# Substitutions in a minibinder against DNA-deoxyinosine glycosylase

The target was DNA-deoxyinosine glycosylase from Bacilli.

Target sequence: MKSETVTNLVPIVDDQTKMLILGSMPGVESLQKAQYYTNSRNQFWKIIVKIFNDKEPNSYTERIALLQDNHIGLWDVIHSCKRVGSLDSAISEEVPNDFISFFEQYPSIKGVGFNGSKAYTTFKKLVGFRFFPDIQFVKLPSTSPTPGKNVKSFEGKTAEWEKFIEKS

Starting binder sequence: SSMSSAERLALARRLLAEGRRLQNEGLEQYPEGGPEDDEAEIIFEDLWDLLDEIGVENKGDADVTAQVNALYDAHEATAAEVIKLQQ

Modelled complex:
């Protein structure tokens, strides 16, 4: 059976980054465009714009500038994985990013927010928290409009995301 | 590929049904809110990813796109049902 290695996006990060947002793995459209959170149904950019009460960005470049001006970075937990014989969600052999080296390179990062439960559980399983005692890790409600017994409204999600971001 | 678009749409429908079952069981067990861990949430995140894959793979196919959008809408409506119950 033929498999294909899929590799994540380059991190959005600089020397001033204080808070890092992690997804589990970028979606197919995001990988194709090399852009974070491109699905128009994803609430991520709407939440970010709402928190900073800023002018609506006109382009992806302006969206990234908004994050970096506010010292927020983006990445994903999974560096690479294999898809087996199809474009479906059959993902195997997940390899996480090297977070030990990454946090050594960007020591200004003091907080990590997981965008949804899948990102959190994947990091806990593949990386763990024990090597990062000076970093606060927080699970955030998914910016996908994901159901569940504890689902939050857009306003509720925004409040939790703002609370995390303001702790920087 | 081992699965057709029709087979992947059928899988997406099964994920939606399974997620709704787990959500309803959680709401019955914890009517005033429960543990932060939520099995249904993971299933729905997987459904979201599958719909993204199907939609991108079949861009330009109006019938597949309509079915993907209907499943996205059902996914969002499922969340709205829970949020409305909390009010």
């Amino acid at each position: 059976m033929k498999s294909e290695t899929v590799t994540n996006l380059v991190p959005i990060v600089d020397d001033q980054t204080k808070m890092l947002i992690l997804g589990s793995m970028p979606g197919v459209e995001s990988l194709q465009k090399a852009q974070y959170y491109t699905n128009s149904r994803n609430q991520f950019w709407k939440i970010i714009v709402k928190i900073f009460n800023d002018k609506e960005p006109n382009s992806y470049t302006e969206r990234i500038a908004l994050l970096q001006d506010n010292h927020i970075g983006l990445w994903d937990v999974i560096h690479s994985c294999k898809r087996v014989g199809s474009l479906d969600s059959a993902i195997s052999e997940e390899v996480p990013n090297d977070f030990i080296s990454f946090f050594e390179q960007y020591p200004s990062i003091k907080g990590v927010g997981f965008n949804g439960s899948k990102a959190y559980t994947t990091f806990k399983k593949l990386v763990g928290f024990r090597f990062f005692p000076d970093i606060q890790f927080v699970k955030l409600p998914s910016t996908s409009p994901t159901p569940g017994k504890n689902v939050k409204s857009f306003e509720g999600k925004t409040a939790e995301w703002e609370k995390f971001i303001e702790k920087s | 590929s081992s699965m057709s678009s029709a087979e992947r749409l059928a899988l997406a429908r099964r994920l939606l049904a399974e997620g709704r079952r787990l959500q309803n069981e959680g709401l019955e067990q914890y009517p005033e809110g429960g543990p932060e861990d939520d099995e249904a949430e993971i299933i729905f995140e997987d459904l979201w990813d599958l719909l993204d894959e199907i939609g991108v793979e079949n861009k330009g196919d109006a019938d597949v796109t309509a079915q993907v959008n209907a499943l996205y809408d059902a996914h969002e409506a499922t969340a709205a049902e829970v949020i409305k119950l909390q009010q």

No binding measurements were used here, and every structure and outcome is a computed prediction.

## Trial 1: p.Tyr72His

The substitution p.Tyr72His, in helix 3, was predicted to destabilize the complex, so the starting binder remained the template, meaning the best design so far. Tyr72 had hydrogen-bonded to target Asn39 and rested against target Arg41, whereas histidine held no steady contact, probably because it was too short. The binder also shifted, and its Gln23 and Leu27 came away from target Gly148 and Lys149.

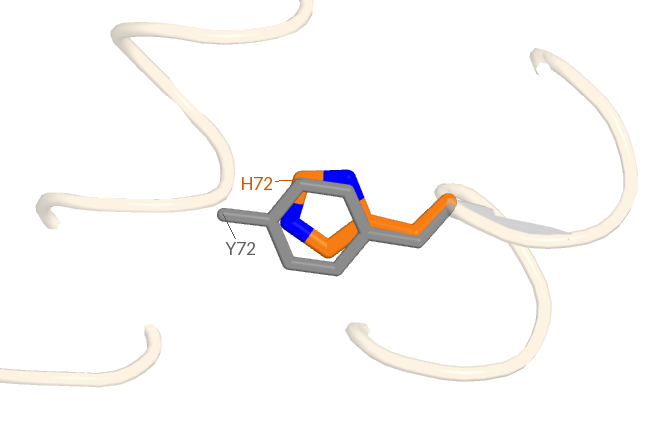
Close-up of p.Tyr72His with the old binder laid onto the new pose, the old side chain gray and the new one orange; target residues, otherwise blue, are too distant to be drawn. Only one of the repeated predictions is pictured each time, with dashes for its possible hydrogen bonds; the text goes by what most predictions agree on, which may be fewer bonds.

## Trial 2: p.Glu41Asp

Shortening an acidic side chain in helix 2 with p.Glu41Asp was predicted to destabilize the complex, and glutamate was kept. Both residues touched and hydrogen-bonded to target Ser117, so the local contacts did not explain the result. Elsewhere, the hydrogen bond from binder Gln23 moved from the backbone of target Gly148 to that of Pro147, and binder Pro35 lost its backbone bond to target Lys149.

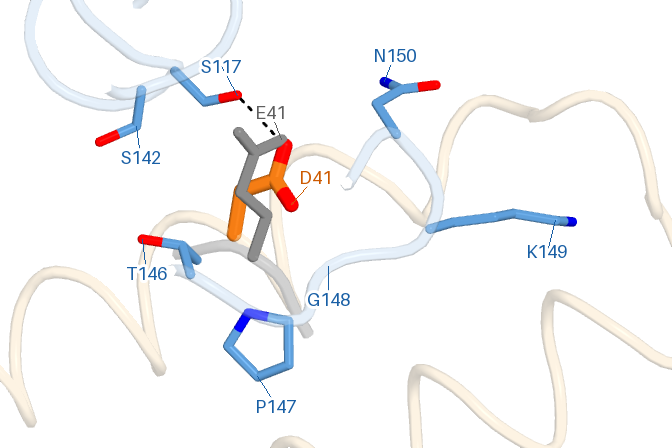
The p.Glu41Asp site with target Ser117, Ser142 and Thr146 to Asn150.

## Trial 3: p.Leu27His

In helix 1, p.Leu27His was predicted to destabilize the complex and was set aside. Leucine had lain against target Lys149, but histidine found no lasting partner, and binder Tyr30, Pro35 and Asp38 also lost contacts with that lysine. The hydrocarbon stem of a lysine offers a nonpolar surface, which leucine may have matched better than a polar ring did.

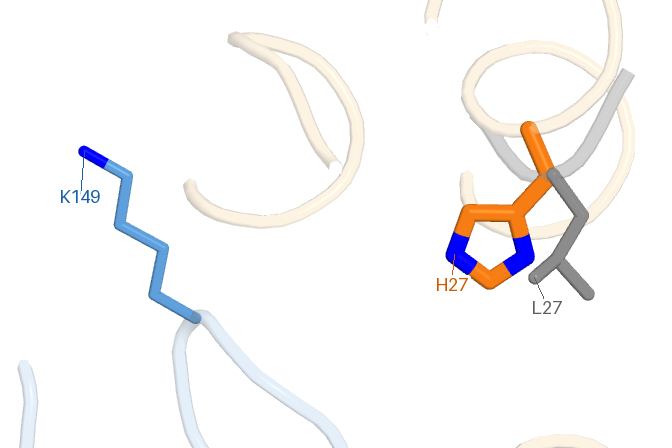
The p.Leu27His site beside target Lys149.

## Trial 4: p.Asp52Glu/p.His75Met

Together, p.Asp52Glu in helix 2 and p.His75Met in helix 3 were predicted to stabilize the complex, and this design became the template. Asp52 had hydrogen-bonded to the backbone of target Val28 while lying near the like charge of target Glu29. The longer glutamate kept both features, fitted against target Gly27, Val28 and Glu29, and added a hydrogen bond to target Asn39.

Met75 stayed against target Pro147 but gave up the histidine's bond to the backbone of target Pro145. Binder Phe44 and Trp48 gained contact with target Thr146, although Trp48 left target Asn39 and Asn42. The reach of glutamate and the nonpolar fit of methionine were both plausible benefits, but neither substitution was tried alone.

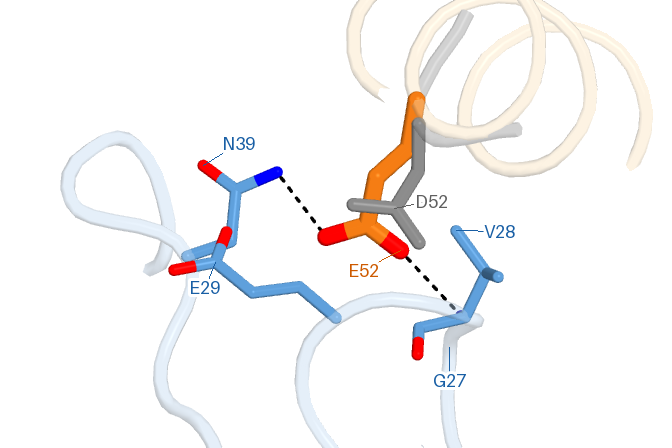
The p.Asp52Glu site with target Gly27, Val28, Glu29 and Asn39.

## Trial 5: p.Leu27Arg

Relative to the new template, p.Leu27Arg in helix 1 was predicted to destabilize the complex, and leucine stayed. Arginine only grazed target Lys149, against which leucine had packed, and binder Glu36 lost its hold on target Lys139. Charge repulsion may have contributed, but the simplest inference covering both histidine and arginine was that nonpolar packing mattered here.

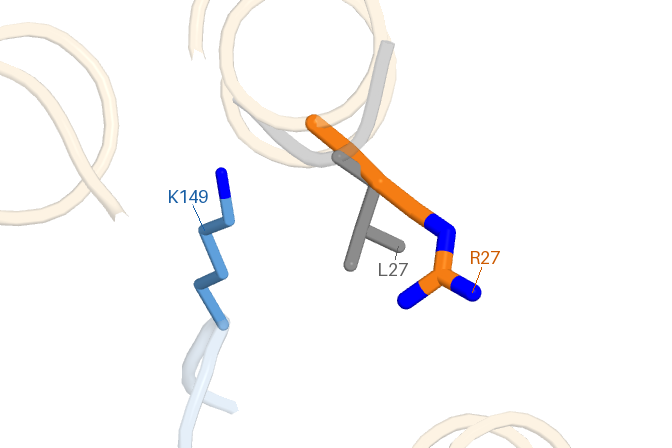
Close-up of p.Leu27Arg with target Lys149.

## Trial 6: p.Ser1Tyr

At the binder's N terminus, p.Ser1Tyr left predicted stability about the same and was not carried forward. Serine had no steady target contact, and tyrosine merely brushed target Met1, Val84 and Ser86. An aromatic ring at a presumably mobile chain end may have buried too little surface to matter.

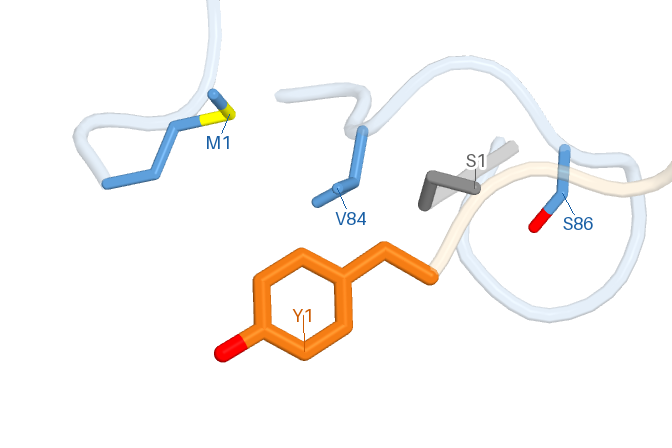
The p.Ser1Tyr site with target Met1, Val84 and Ser86.

## Trial 7: p.Glu45Gln

Removing a charge from helix 2 with p.Glu45Gln was predicted neither to stabilize nor to destabilize the complex appreciably, so the template stood. Glutamate had accepted hydrogen bonds from the backbone of target Ser117 and Lys118. Glutamine lost these, remained against Lys118 and bonded to target Ser144 instead, suggesting that the original bonds were dispensable.

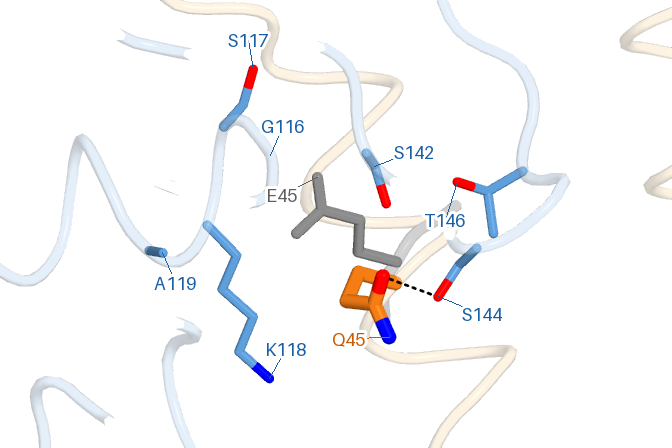
The p.Glu45Gln site with target Gly116 to Ala119, Ser142, Ser144 and Thr146.

## Trial 8: p.Phe44Leu/p.Ala79Gln

The pair p.Phe44Leu/p.Ala79Gln, in helices 2 and 3 respectively, was predicted to destabilize the complex and was discarded. Phe44 had covered target Thr146 and Pro147, which the smaller leucine scarcely reached. Gln79 kept the alanine's contact with Pro147 and added packing and a hydrogen bond at the backbone of target Gly148. The binder shifted, however, and its Gln23 moved from target Gly148 to Lys149. Lost aromatic packing or crowding by glutamine could have been responsible, and the trial did not separate them.

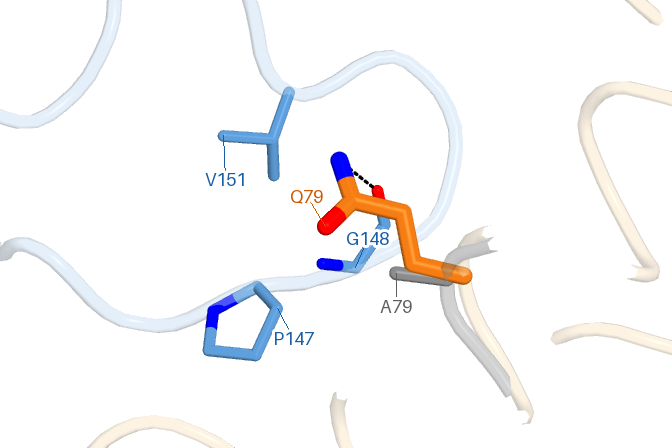
Close-up of p.Ala79Gln with target Pro147, Gly148 and Val151, the old binder laid onto the new pose.

## Trial 9: p.Tyr30Phe

Predicted stability was essentially unchanged by p.Tyr30Phe, in the loop after helix 1, and tyrosine was retained. In the template it made only glancing contact with target Lys149, whereas phenylalanine settled against that residue. The hydroxyl therefore seemed unnecessary, and the closer packing brought no evident benefit.

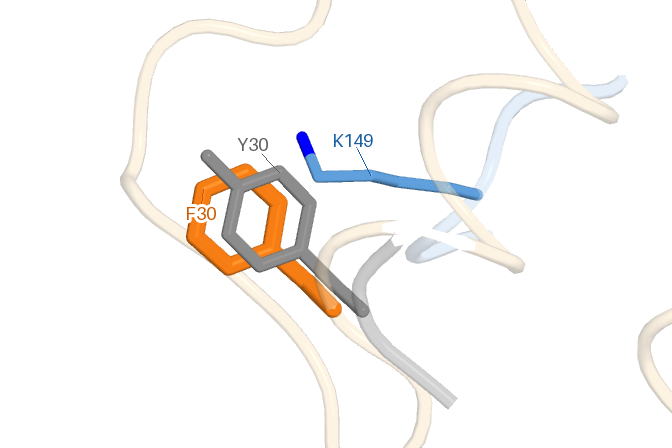
The p.Tyr30Phe site beside target Lys149.

## Trial 10: p.Asp37Tyr

In the loop before helix 2, p.Asp37Tyr was predicted to destabilize the complex and was not adopted. The template's aspartate formed a salt bridge with target Lys124, while tyrosine leaned on target Lys149 instead. Binder Gln23 and Leu27 lost their contacts with target Gly148 and Lys149. The ring may thus have both cost a charge pair and displaced helix 1 from this target loop.

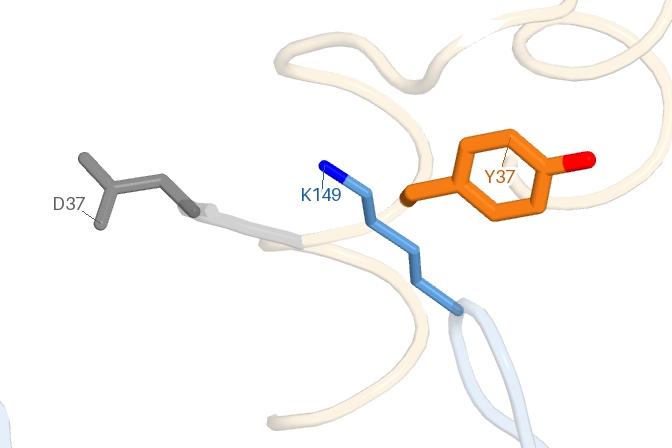
Close-up of p.Asp37Tyr with target Lys149, the old binder laid onto the new pose.

## Trial 11: p.Trp48Phe

The helix 2 substitution p.Trp48Phe had little predicted effect on stability, leaving the template as it was. Tryptophan had contacted target Arg41, Ser144, Pro145 and Thr146. Phenylalanine kept all but Thr146 and also met target Asn39 and Asn42. Elsewhere, binder Tyr72 gained a hydrogen bond to Asn39, while binder Asp49 lost its salt bridge to target Lys118. Either aromatic ring appeared able to fill this site.

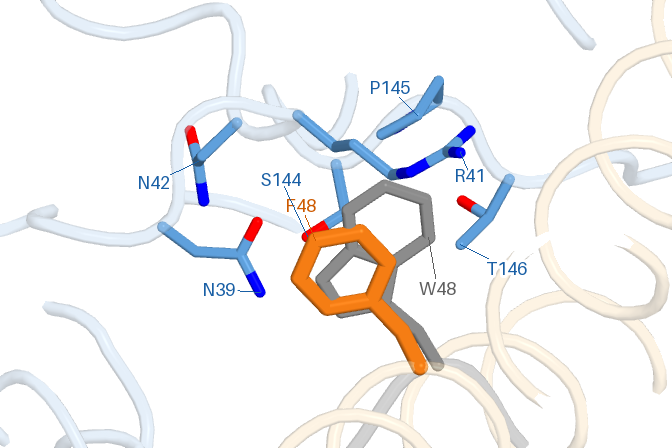
The p.Trp48Phe site with target Asn39, Arg41, Asn42 and Ser144 to Thr146.

## Trial 12: p.Glu45Asn

With p.Glu45Asn in helix 2, the complex was predicted to be about as stable as before, and glutamate was kept. The shorter asparagine lost the bonds to the backbone of target Ser117 and Lys118 and only skimmed target Thr146. Binder Glu41 also left Ser117, while binder Val56 and Tyr72 gained contacts with target Glu29 and Asn39, respectively. These gains may have compensated, but the similar outcome with glutamine suggested that binder position 45 contributed less than its contacts implied.

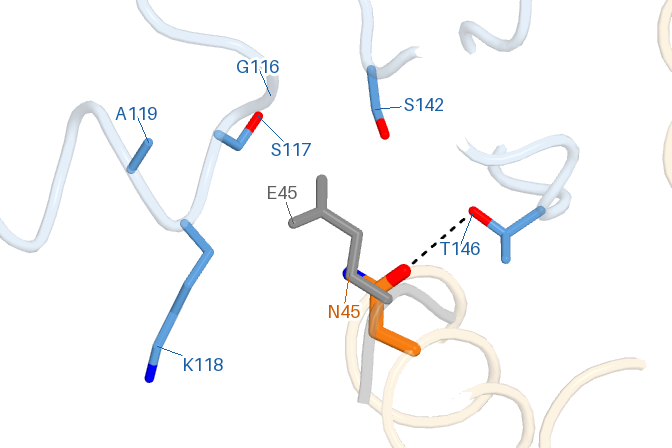
Close-up of p.Glu45Asn with target Gly116 to Ala119, Ser142 and Thr146.

## Trial 13: p.Val56Ser

Late in helix 2, p.Val56Ser was predicted to be roughly neutral for stability and was not taken forward. Valine's nonpolar contact with target Val28 gave way to a hydrogen bond from serine to target Gln32, apparently an even exchange.

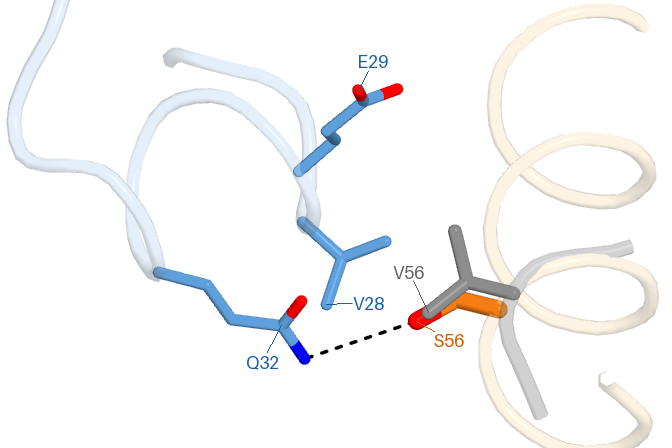
The p.Val56Ser site with target Val28, Glu29 and Gln32.

## Trial 14: p.Glu36Asp

In the loop between helices 1 and 2, p.Glu36Asp was predicted to stabilize the complex and joined the template. Glu36 had rested against target Lys139 and hydrogen-bonded to it through the binder's backbone. Aspartate kept the packing and formed a salt bridge with that lysine, although binder Glu41 no longer packed against target Ser117. The shorter side chain probably placed the same negative charge where the lysine could better reach it.

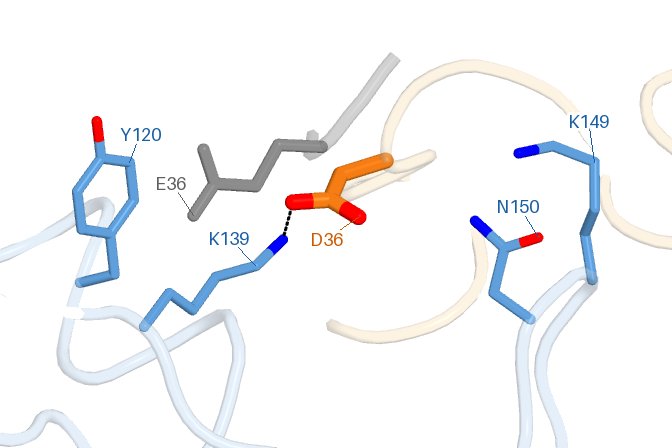
The p.Glu36Asp site with target Tyr120, Lys139, Lys149 and Asn150.

## Trial 15: p.Gln23Leu

Introducing p.Gln23Leu into helix 1 was predicted to stabilize the complex, giving a new template. Glutamine had touched target Gly148 and hydrogen-bonded to its backbone. Leucine gave up that bond but lay across both Gly148 and target Lys149. Binder Gly34 gained a backbone bond to Lys149 and binder Met3 met target Leu87, while the salt bridge from binder Asp49 to target Lys118 disappeared. Broader nonpolar cover of the target loop, alongside binder Leu27, plausibly outweighed the polar losses.

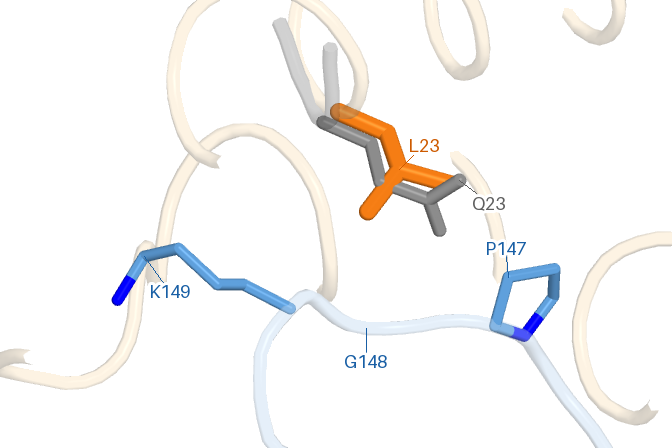
Close-up of p.Gln23Leu with target Pro147, Gly148 and Lys149.

## Trial 16: p.Met3Gln/p.Pro35Asp

Combining p.Met3Gln near the N terminus with p.Pro35Asp in the loop after helix 1 was predicted to destabilize the complex, and neither was kept. Gln3 contacted target Ser86, where methionine had contacted target Leu87. Asp35 lost the proline's backbone hydrogen bond to target Lys149 and made no steady contact. Neighbouring binder residues Gly34, Asp36 and Asp38 lost hydrogen bonds too, although binder Asp49 regained its salt bridge. Proline's rigidity may have organized this loop, but its role could not be separated from that of methionine.

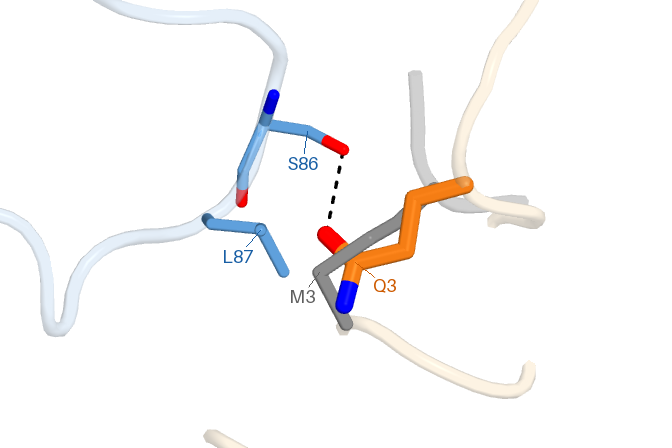
The p.Met3Gln site with target Ser86 and Leu87.

## The resulting design: p.Gln23Leu/p.Glu36Asp/p.Asp52Glu/p.His75Met

The best design overall was the template from trial 15. Its substitutions together were predicted to stabilize the complex greatly relative to the starting binder, and its interface was modelled with confidence.

Final binder sequence: SSMSSAERLALARRLLAEGRRLLNEGLEQYPEGGPDDDEAEIIFEDLWDLLEEIGVENKGDADVTAQVNALYDAMEATAAEVIKLQQ

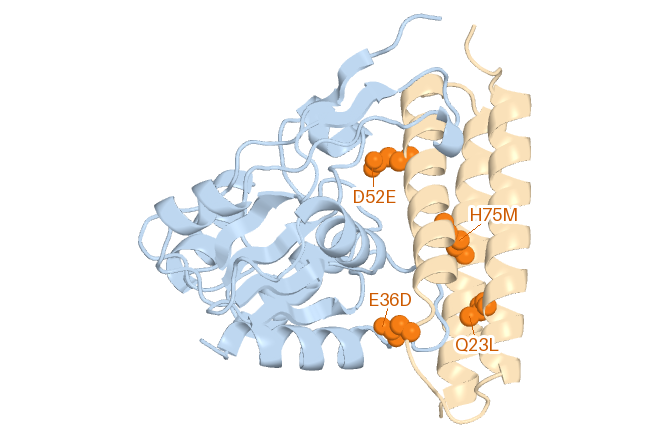
The whole final complex, with the target pale blue, the binder pale orange and the side chains that differ from the start as orange spheres.

## What the predictions favored

The predictions favored a largely nonpolar surface against the target loop from Pro145 to Val151. Binder Leu23 and Leu27 met target Lys149, binder Phe44, Met75 and Ala79 surrounded target Pro147, and binder Val82 and Ile83 covered target Val151. Single substitutions supported the two leucines, whereas positions 44, 75 and 79 were changed only in paired trials, and 82 and 83 not at all.

Around that surface, the predictions favored acidic binder residues of particular lengths: aspartate at 36 for target Lys139, glutamate at 41 near target Ser117 and, on paired evidence only, glutamate at 52 for target Val28 and Asn39. Near target Arg41, tyrosine was preferred to histidine at binder position 72, and either tryptophan or phenylalanine served at 48. The salt bridges from binder Asp73 and Glu76 to target Arg41, and from binder Asp46 to target Lys118, were present in the starting and final designs but went untested.

Binder positions 1, 30, 45 and 56 tolerated the substitutions tried without gaining from them. The predictions argued against histidine or arginine at 27, tyrosine in place of aspartate at 37, shorter side chains at 41 and 72, and the pairs p.Phe44Leu/p.Ala79Gln and p.Met3Gln/p.Pro35Asp. Each of these disturbed contacts with target Gly148 or Lys149, sometimes from a distance, which suggested that a binder should preserve its hold on that loop.